Substitutions in a nanobody against a DUF5615 domain-containing protein

The target is a DUF5615 domain-containing protein from Alphaproteobacteria.

Target sequence: MKFLIDANLPDQLTREFVDAGHECTHVETILPRYSPDTTIARIANETGAVVVSRDSDYAQFSRDGLLTAPLIWVRLGNLRRAALAAAIRSRLPAIINSIEAGERIIVIR

Starting nanobody, numbered sequentially along the chain: QVQLQESGGGLVQAGGSLRLSCAASGQTSSILSMGWFRQAPGKEREFVALIIYVLDYPYYADSVQGRFTISRDNAETTVYLQMNSLKPEDTAVYYCAAFVPSEDSDHTGIVYWGQGTQVTVSS

Predicted structure:
């Protein structure tokens, strides 16, 4: 499975997805800074990549049909990077199951 | 450290074609995407095209979609921009860019730039 991590999350999260056997990249390592959210949504739709973001705009894009790829919407608050990574790691099996079951927006609390 | 060298710029008439090349050297195995930006006189530098290596995905600005094609060689150390159906509005200095991960803190990427090559499209 392919994952794209949005700019509002740390690139260290890519390790958690890679360690679980998935492809993952952070958008700021492959695109110009401040690339529009609509650009990221288009790339995700065309490549089949799952968007990982804190930004509610992607949830709205999913409801409007502008984002057809799955969304992991991170709502865990302002955790330090290590705590955020651990929280993602512990939830990742359930997240993958939800995506495979056809869920389009997976909210992480 | 990555060094980028552009070539292939020049003067061409509207409707014509031009092919730009960008050769990368140095620590090229760290490059995650490469592509092209341009800057016309009095304007900000703007995105043109990128190849995103990890996704094997070419990405284009709307203004050039369907007219420009980005590609790379088998060794992935050189990228090309085939520019067709050129318009006077495409006149600019074209810069090669390479995106590399940063090992430093919250900053996720470093962009290396070439020296630029002039493209002039006459009407």
């Amino acid at each position: 499975m392919k994952f794209l991590i949005d700019a509002n999350l740390p690139d260290q999260l890519t390790r958690e997805f890679v360690d679980a056997g998935h492809e993952c990249t952070h958008v700021e390592t492959i695109l110009p800074r401040y690339s529009p959210d609509t650009t990221i949504a288009r790339i995700a739709n065309e490549t089949g990549a799952v968007v990982v973001s804190r930004d509610s705009d992607y949830a709205q894009f999913s409801r409007d049909g502008l984002l057809t790829a799955p969304l992991i919407w991170v709502r865990l608050g302002n955790l330090r990077r290590a705590a955020l990574a651990a929280a993602i790691r512990s939830r990742l099996p359930a997240i993958i199951n939800s995506i495979e079951a056809g869920e389009r927006i997976i909210v992480i609390r | 450290q990555v060094q980028l060298q552009e070539s292939g710029g020049g003067l061409v008439q509207a409707g014509g074609s031009l092919r730009l090349s960008c050769a990368a050297s140095g620590q090229t195995s760290s490059i995650l995407s490469m592509g092209w930006f341009r800057q016309a006189p009095g304007k900000e530098r703007e995105f043109v095209a990128l190849i995103i290596y990890v996704l094997d995905y070419p990405y284009y600005a709307d203004s050039v979609q369907g007219r420009f094609t980005i590609s790379r060689d088998n060794a992935e150390t050189t990228v090309y921009l085939q520019m067709n159906s050129l318009k006077p509005e495409d006149t600019a200095v074209y810069y090669c860019a390479a995106f590399v991960p940063s090992e430093d803190s919250d900053h996720t990427g470093i962009v290396y730039w070439g020296q630029g090559t002039q493209v002039t499209v006459s009407s």

Every structure and outcome here is a computed prediction, and none has been checked by experiment.

The first round puts isoleucine in place of Leu50, a CDR2 residue that rests against Leu31 and Pro32 in a loop of the target. Predicted binding is about the same, so the starting design remains the running best. Ile50 keeps Leu31 but loses Pro32, and the binder's Tyr59 also parts from Leu31. These particular contacts seem to contribute little.

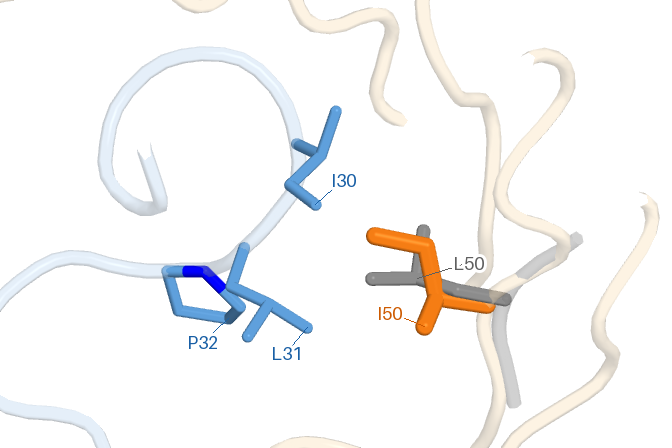
Isoleucine in place of Leu50 near Ile30, Leu31 and Pro32, with the old side chain gray, the new one orange and target residues blue. The close-ups each come from a single predicted structure, whose polar contacts are dashed; only those that persist from model to model count as bonds in the text.

Round two tries glutamine in place of Tyr57 in CDR2. The tyrosine lies along a target helix, covering Ile43, Glu46 and Thr47 and hydrogen bonding to Glu46. The substitution is predicted to weaken binding and is dropped. The variant has no reliable modelled position on the target. Glutamine can also form hydrogen bonds, so the missing ingredient is probably the broad, rigid ring.

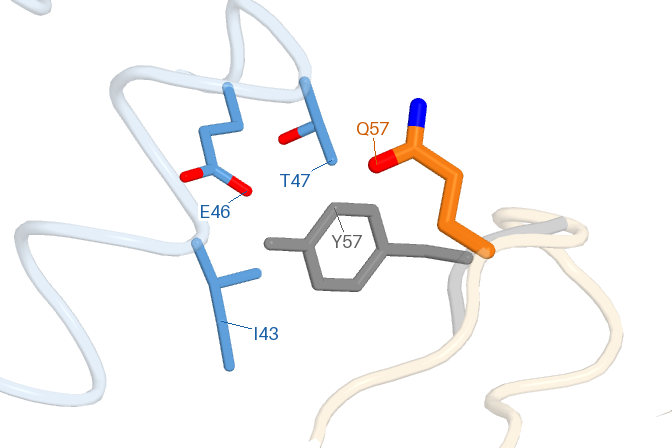
Glutamine in place of Tyr57, overlaid on the earlier design's pose, with the target's Ile43, Glu46 and Thr47.

Next comes valine in place of Thr108, a CDR3 residue that only grazes the target's Glu28. The result is a predicted gain, and this variant becomes the running best. Val108 sits against the target's Asp11, His26 and Glu28. Valine has nearly the shape of threonine, with a methyl group for the hydroxyl. It likely settles against the ring and carbon portions of these polar residues without the cost of pulling a hydroxyl out of water.

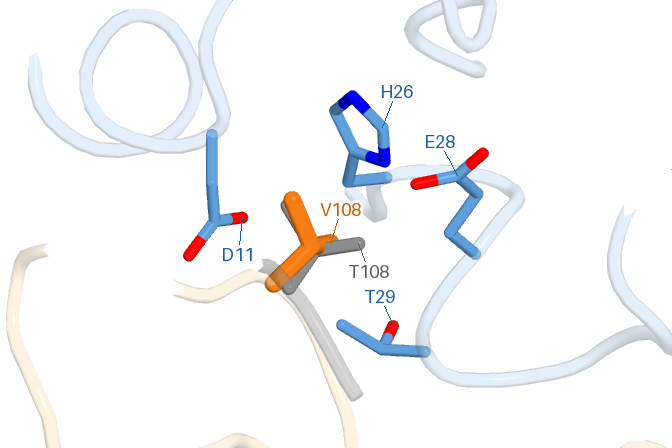
Valine in place of Thr108, with the target's Asp11, His26, Glu28 and Thr29.

Round four places glycine in place of Val100, also in CDR3, where the valine just brushes the target's Thr29. This is predicted to strengthen binding greatly, and Gly100 joins Val108 in the running best. The backbone of Gly100 now hydrogen bonds to the backbone of Thr29, and the binder's Tyr59 picks up the target's Arg42. Glycine has no side chain and can adopt angles that valine cannot, which plausibly lets the two backbones meet.

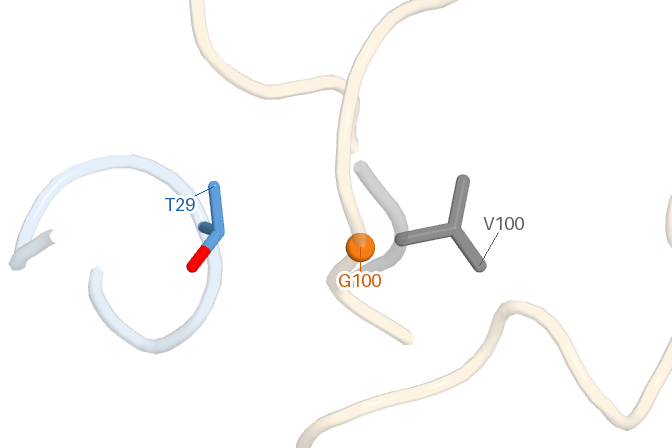
Glycine in place of Val100, with the target's Thr29.

Round five changes CDR3 with glutamine in place of Phe99 and asparagine in place of each of Gly100, Val108 and Gly109. On the target, Phe99 covers Ile30, Leu31 and Pro32, Gly100 bonds to Thr29, Val108 meets Asp11, His26 and Glu28, and Gly109 skims Glu28 and Thr29. A large predicted loss follows, and the set is discarded. No dependable complex emerges. Polar amides may suit both the nonpolar contacts and the close backbone approach poorly, but no single substitution can be blamed.

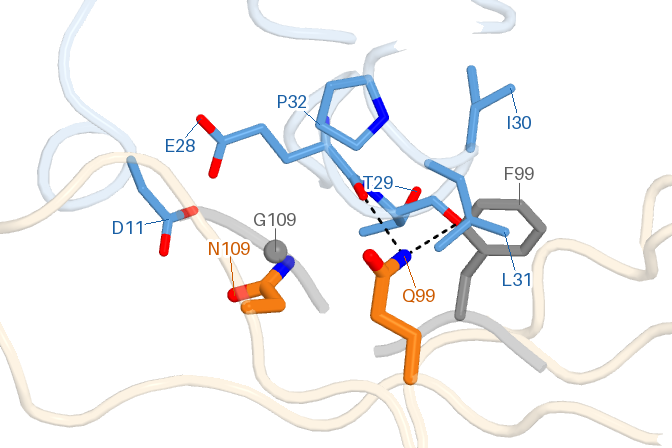
Glutamine in place of Phe99 and asparagine in place of Gly109, with the target's Asp11 and its stretch from Glu28 to Pro32.

In CDR1, round six tests tyrosine in place of Leu32, which leans on the target's Thr29 and Ile30. Predicted binding hardly moves, and the running best keeps its leucine. Tyr32 touches the same target residues, suggesting that there is room for a ring here but that the extra bulk alone adds little.

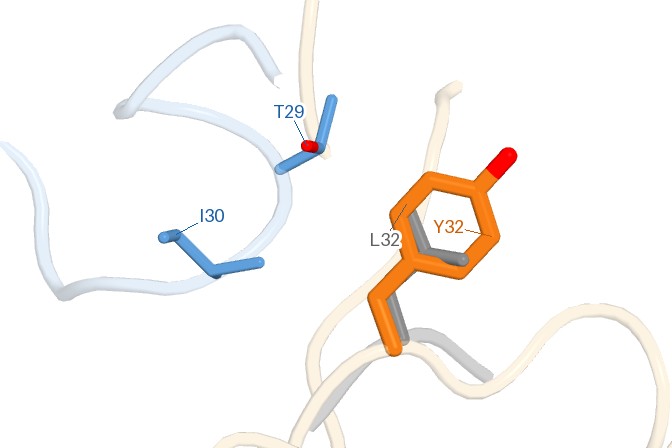
Tyrosine in place of Leu32, with the target's Thr29 and Ile30.

Round seven uses leucine in place of His107, a CDR3 residue in faint contact with the target's Arg33. The prediction is essentially unchanged, so the substitution is not kept. Leu107 finds no lasting partner, while the binder's Leu50, only loosely engaged in the running best, closes in on the target's Leu31. Position 107 appears peripheral to the interface.

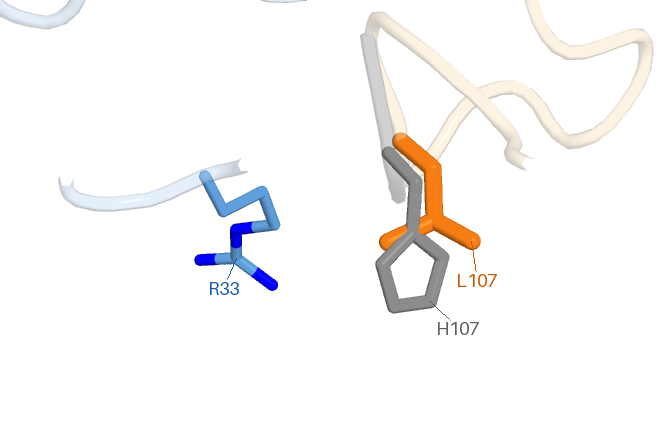
Leucine in place of His107, with the target's Arg33.

Round eight combines lysine in place of Leu32, isoleucine in place of Leu55, tryptophan in place of Tyr57 and serine in place of Gly100. Leu32 contacts the target's Thr29 and Ile30, Leu55 in CDR2 contacts Thr47, Tyr57 spans Ile43, Glu46 and Thr47, and Gly100 holds the backbone bond to Thr29. Together they are predicted to weaken binding sharply, and none is carried forward. The variant's placement is uncertain. Losing the tyrosine hydroxyl or adding a side chain at position 100 could each matter, but this round cannot separate them from the other changes.

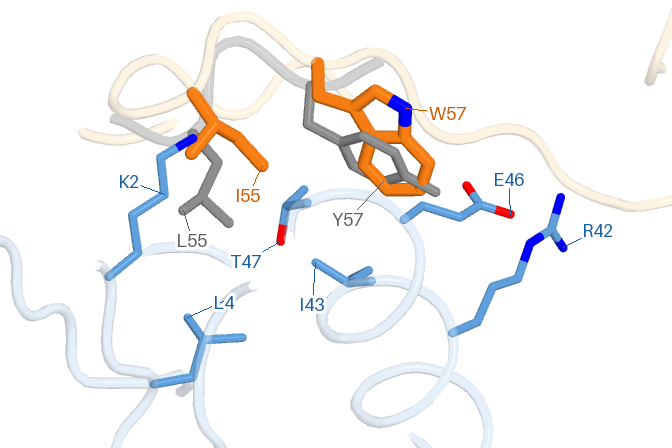
Tryptophan in place of Tyr57 and isoleucine in place of Leu55, overlaid on the earlier design's pose, with the target's Lys2, Leu4, Arg42, Ile43, Glu46 and Thr47.

The ninth round brings serine in place of Tyr57, glutamate in place of Phe99, and leucine in place of both Pro101 and Val108. Tyr57 lies on the target helix at Ile43, Glu46 and Thr47, and Phe99 on Ile30, Leu31 and Pro32. Pro101 in CDR3 grazes Thr29, and Val108 meets Asp11, His26 and Glu28. The predicted loss is large, and the running best stands. No trustworthy arrangement of the pair is found. Removing both aromatic rings and setting a charge against a nonpolar patch is a plausible cause, though the leucines may contribute.

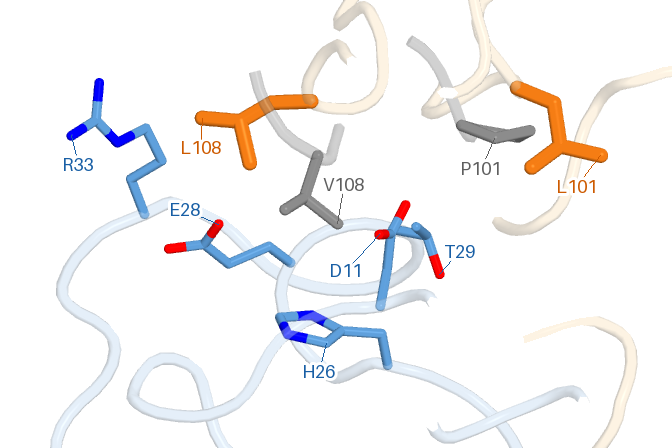
Leucine in place of Val108 and of Pro101, overlaid on the earlier design's pose, with the target's Asp11, His26, Glu28, Thr29 and Arg33.

Round ten has tyrosine in place of both Leu32 and Leu50, threonine in place of Val54 and arginine in place of Val108. Leu32 touches the target's Thr29 and Ile30, Leu50 lightly touches Ile30 and Leu31, Val54 in CDR2 rests on Thr25, and Val108 on Asp11, His26 and Glu28. This combination is predicted to weaken binding severely and is set aside. The binding geometry is unresolved. Since Tyr32 is tolerated alone, suspicion falls on the others, perhaps through crowding at position 50 or 108. Offering arginine to the acidic Asp11 and Glu28 is not enough to rescue the set.

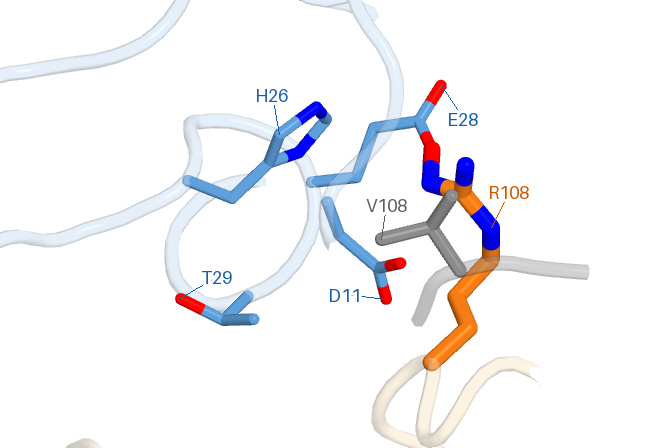
Arginine in place of Val108, with the target's Asp11, His26, Glu28 and Thr29.

Round eleven introduces glycine in place of Leu32, valine in place of both Ile52 and Pro101, and threonine in place of Gly109. Leu32 contacts the target's Thr29 and Ile30, and Ile52 in CDR2 bridges Ile30 and Ile43. Pro101 and Gly109 both skim Thr29, the glycine also reaching Glu28. Again there is a large predicted loss, and nothing is kept. The model cannot place the variant with confidence. The smaller residues may leave Ile30 poorly covered, and the CDR3 changes may reshape that loop, but their shares are unknown.

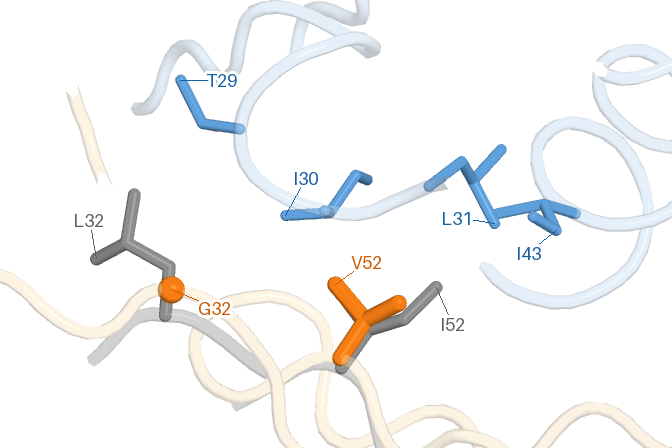
Valine in place of Ile52 and glycine in place of Leu32, with the target's Thr29, Ile30, Leu31 and Ile43.

Round twelve tries only tryptophan in place of Phe99, the ring over the target's Ile30, Leu31 and Pro32. The outcome is a predicted loss, so phenylalanine stays. Trp99 keeps those contacts and adds a hydrogen bond to the backbone of Leu31, which the binder's Leu50 also now presses against. The contacts do not explain the loss, although the larger ring may fit with some strain.

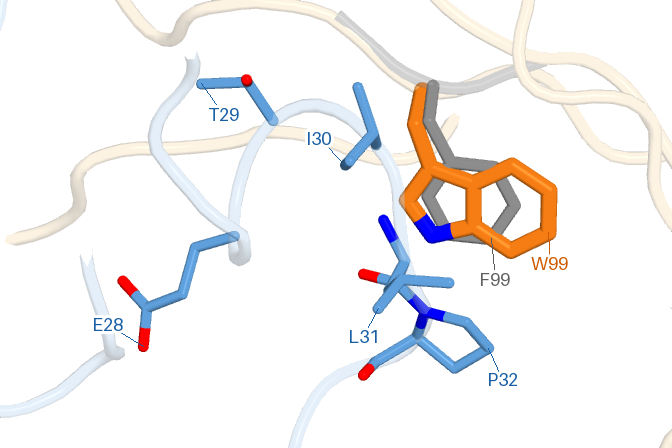
Tryptophan in place of Phe99, with the target's stretch from Glu28 to Pro32.

Valine in place of Ile110 follows, at a CDR3 position with no persistent target contact. No appreciable change in binding is predicted, and the running best stays as it is. Val110 is likewise out of contact, though the binder's Leu50 again meets the target's Leu31. Trimming one carbon away from the interface apparently matters little.

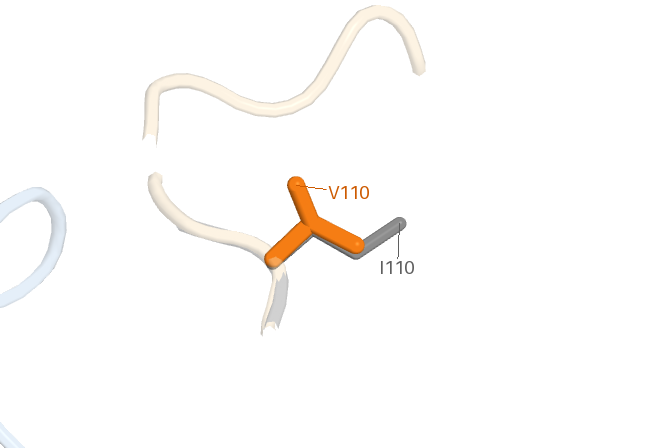
Valine in place of Ile110, with no target residue near enough to be drawn.

Round fourteen puts valine in place of Phe99, again at the contact with the target's Ile30, Leu31 and Pro32. It is predicted to weaken binding greatly and is rejected. No reliable complex is obtained. Valine is nonpolar but short and branched next to the backbone, so it probably cannot reach across this patch.

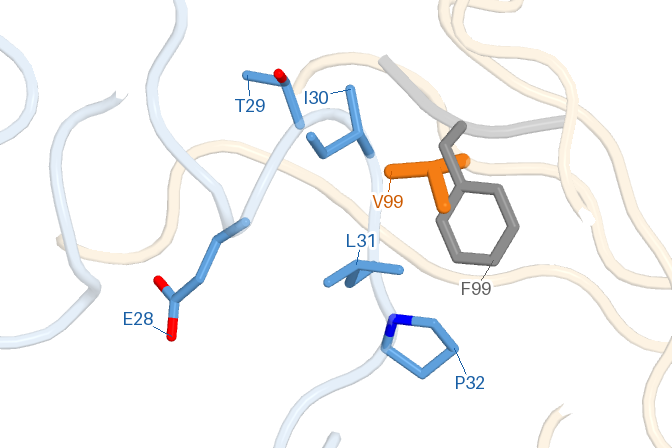
Valine in place of Phe99, with the target's stretch from Glu28 to Pro32.

The next round offers the same target patch leucine in place of Phe99. Predicted binding holds about level, and the running best retains Phe99. Leu99 keeps Leu31 and Pro32 but loses Ile30. The binder's Leu50 and Ile52 both gain Leu31, while Ile52 leaves Ile43 and Val54 leaves Thr25. With valine and tryptophan both faring worse, position 99 seems to need a nonpolar side chain of the right reach, aromatic or not.

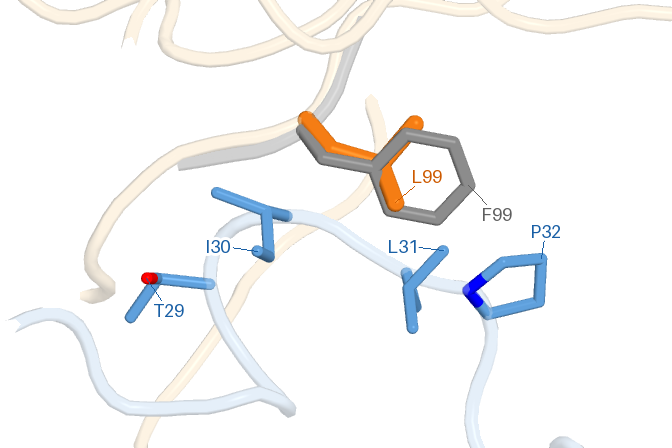
Leucine in place of Phe99, with the target's Thr29, Ile30, Leu31 and Pro32.

Round sixteen tests isoleucine in place of Gly109, which passes lightly over the target's Glu28 and Thr29. A large predicted loss results, and the glycine is retained. The variant has no well-defined position on the target. There may be no room for a side chain, or the loop may need glycine's backbone freedom. Either would fit the losses in the sets containing Asn109 and Thr109.

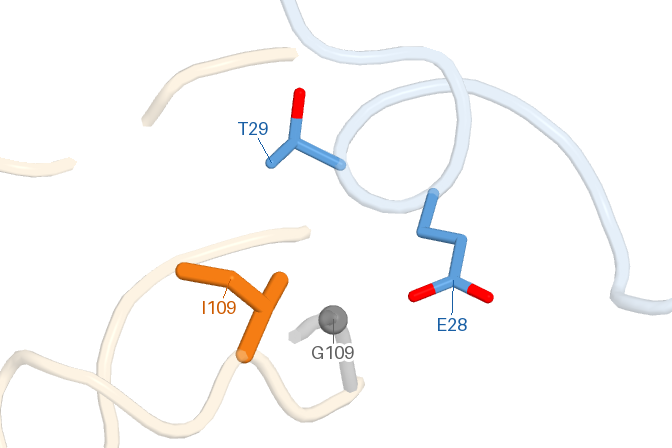
Isoleucine in place of Gly109, with the target's Glu28 and Thr29.

In CDR2, round seventeen tries valine in place of Tyr59, which hydrogen bonds to the target's Thr39 and lies against both Thr39 and Arg42. This is predicted to weaken binding and is not adopted. Val59 touches Ile43 instead, and the binder's Leu50 gains Leu31. These nonpolar contacts apparently cannot replace the tyrosine's reach and hydrogen bond.

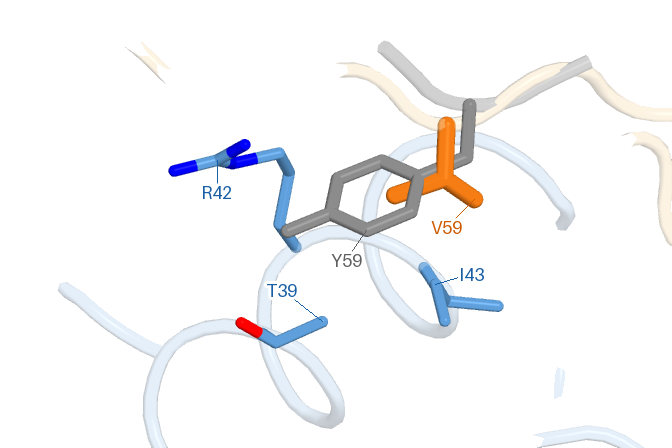
Valine in place of Tyr59, with the target's Thr39, Arg42 and Ile43.

Round eighteen places asparagine in place of Ser33, a CDR1 residue that nestles against the target's Ile30 and hydrogen bonds to its backbone. The predicted loss is large, so serine stays. The complex can no longer be modelled with confidence. Asparagine can donate a hydrogen bond too, but it is probably too bulky for so close an approach.

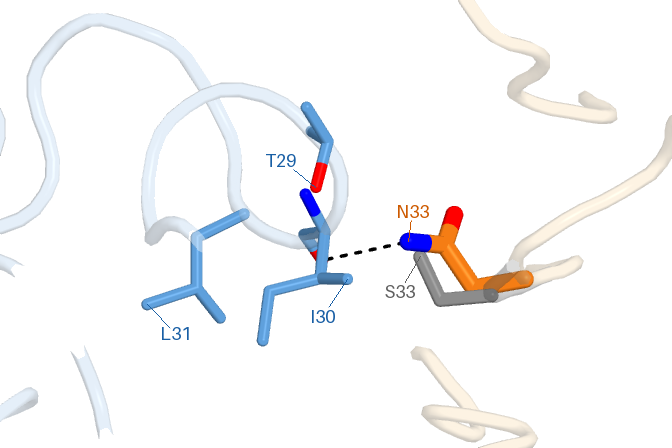
Asparagine in place of Ser33, with the target's Thr29, Ile30 and Leu31.

Round nineteen combines tyrosine in place of Leu32, isoleucine in place of Tyr53, threonine in place of Pro58 and proline in place of Ser105. Leu32 touches the target's Thr29 and Ile30, while Tyr53 and Pro58 in CDR2 and Ser105 in CDR3 have no regular contact with the target. The set is predicted to strengthen binding, and all four substitutions enter the running best. Tyr32 keeps the leucine's partners, and the other three remain out of contact. The binder's Val54 and Leu55 lose the target's Thr25 and Thr47, respectively, so the contacts do not account for the gain. Altered loop shape or stiffness might, but no one substitution can take the credit, and Tyr32 alone is neutral.

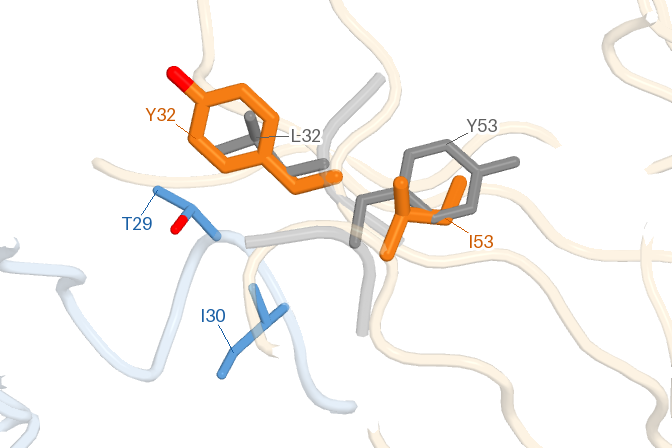
Tyrosine in place of Leu32 and isoleucine in place of Tyr53, with the target's Thr29 and Ile30.

That variant is the best design overall, with a confidently modelled interface and a large predicted gain over the start. It carries Tyr32, Ile53, Thr58, Gly100, Pro105 and Val108.

Final sequence: QVQLQESGGGLVQAGGSLRLSCAASGQTSSIYSMGWFRQAPGKEREFVALIIIVLDYTYYADSVQGRFTISRDNAETTVYLQMNSLKPEDTAVYYCAAFGPSEDPDHVGIVYWGQGTQVTVSS

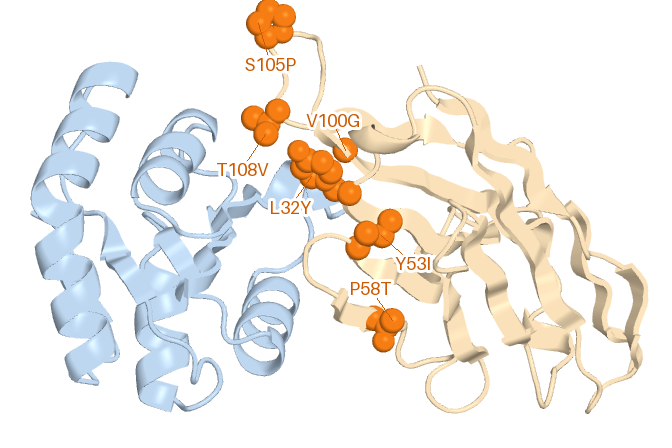
The whole final complex, with the target pale blue, the binder pale orange and side chains that differ from the start shown as orange spheres.

The predictions favor a binder that fits closely around the target's stretch from Thr29 to Pro32. Its nonpolar surface is best met by phenylalanine or leucine at binder position 99, supported by leucine or tyrosine at 32, Ile52 and the framework residue Phe37. Its exposed backbone suits small residues, with Ser33 bonding to Ile30 and Gly100 to Thr29. On the target helix from Thr39 to Thr47, the predictions favor the binder's Tyr57 and Tyr59, each supplying a ring and a hydrogen bond. Beside the target's Asp11, His26 and Glu28, they favor a compact nonpolar valine at binder position 108.

The changes to avoid, by these predictions, are added bulk at binder positions 33 and 109, a side chain as short as valine or as large as tryptophan at 99, and giving up the tyrosines at 57 and 59 or the glycine at 100. Every set that alters several of these key positions together brings a large predicted loss, while the positions tried outside the interface leave more room for change.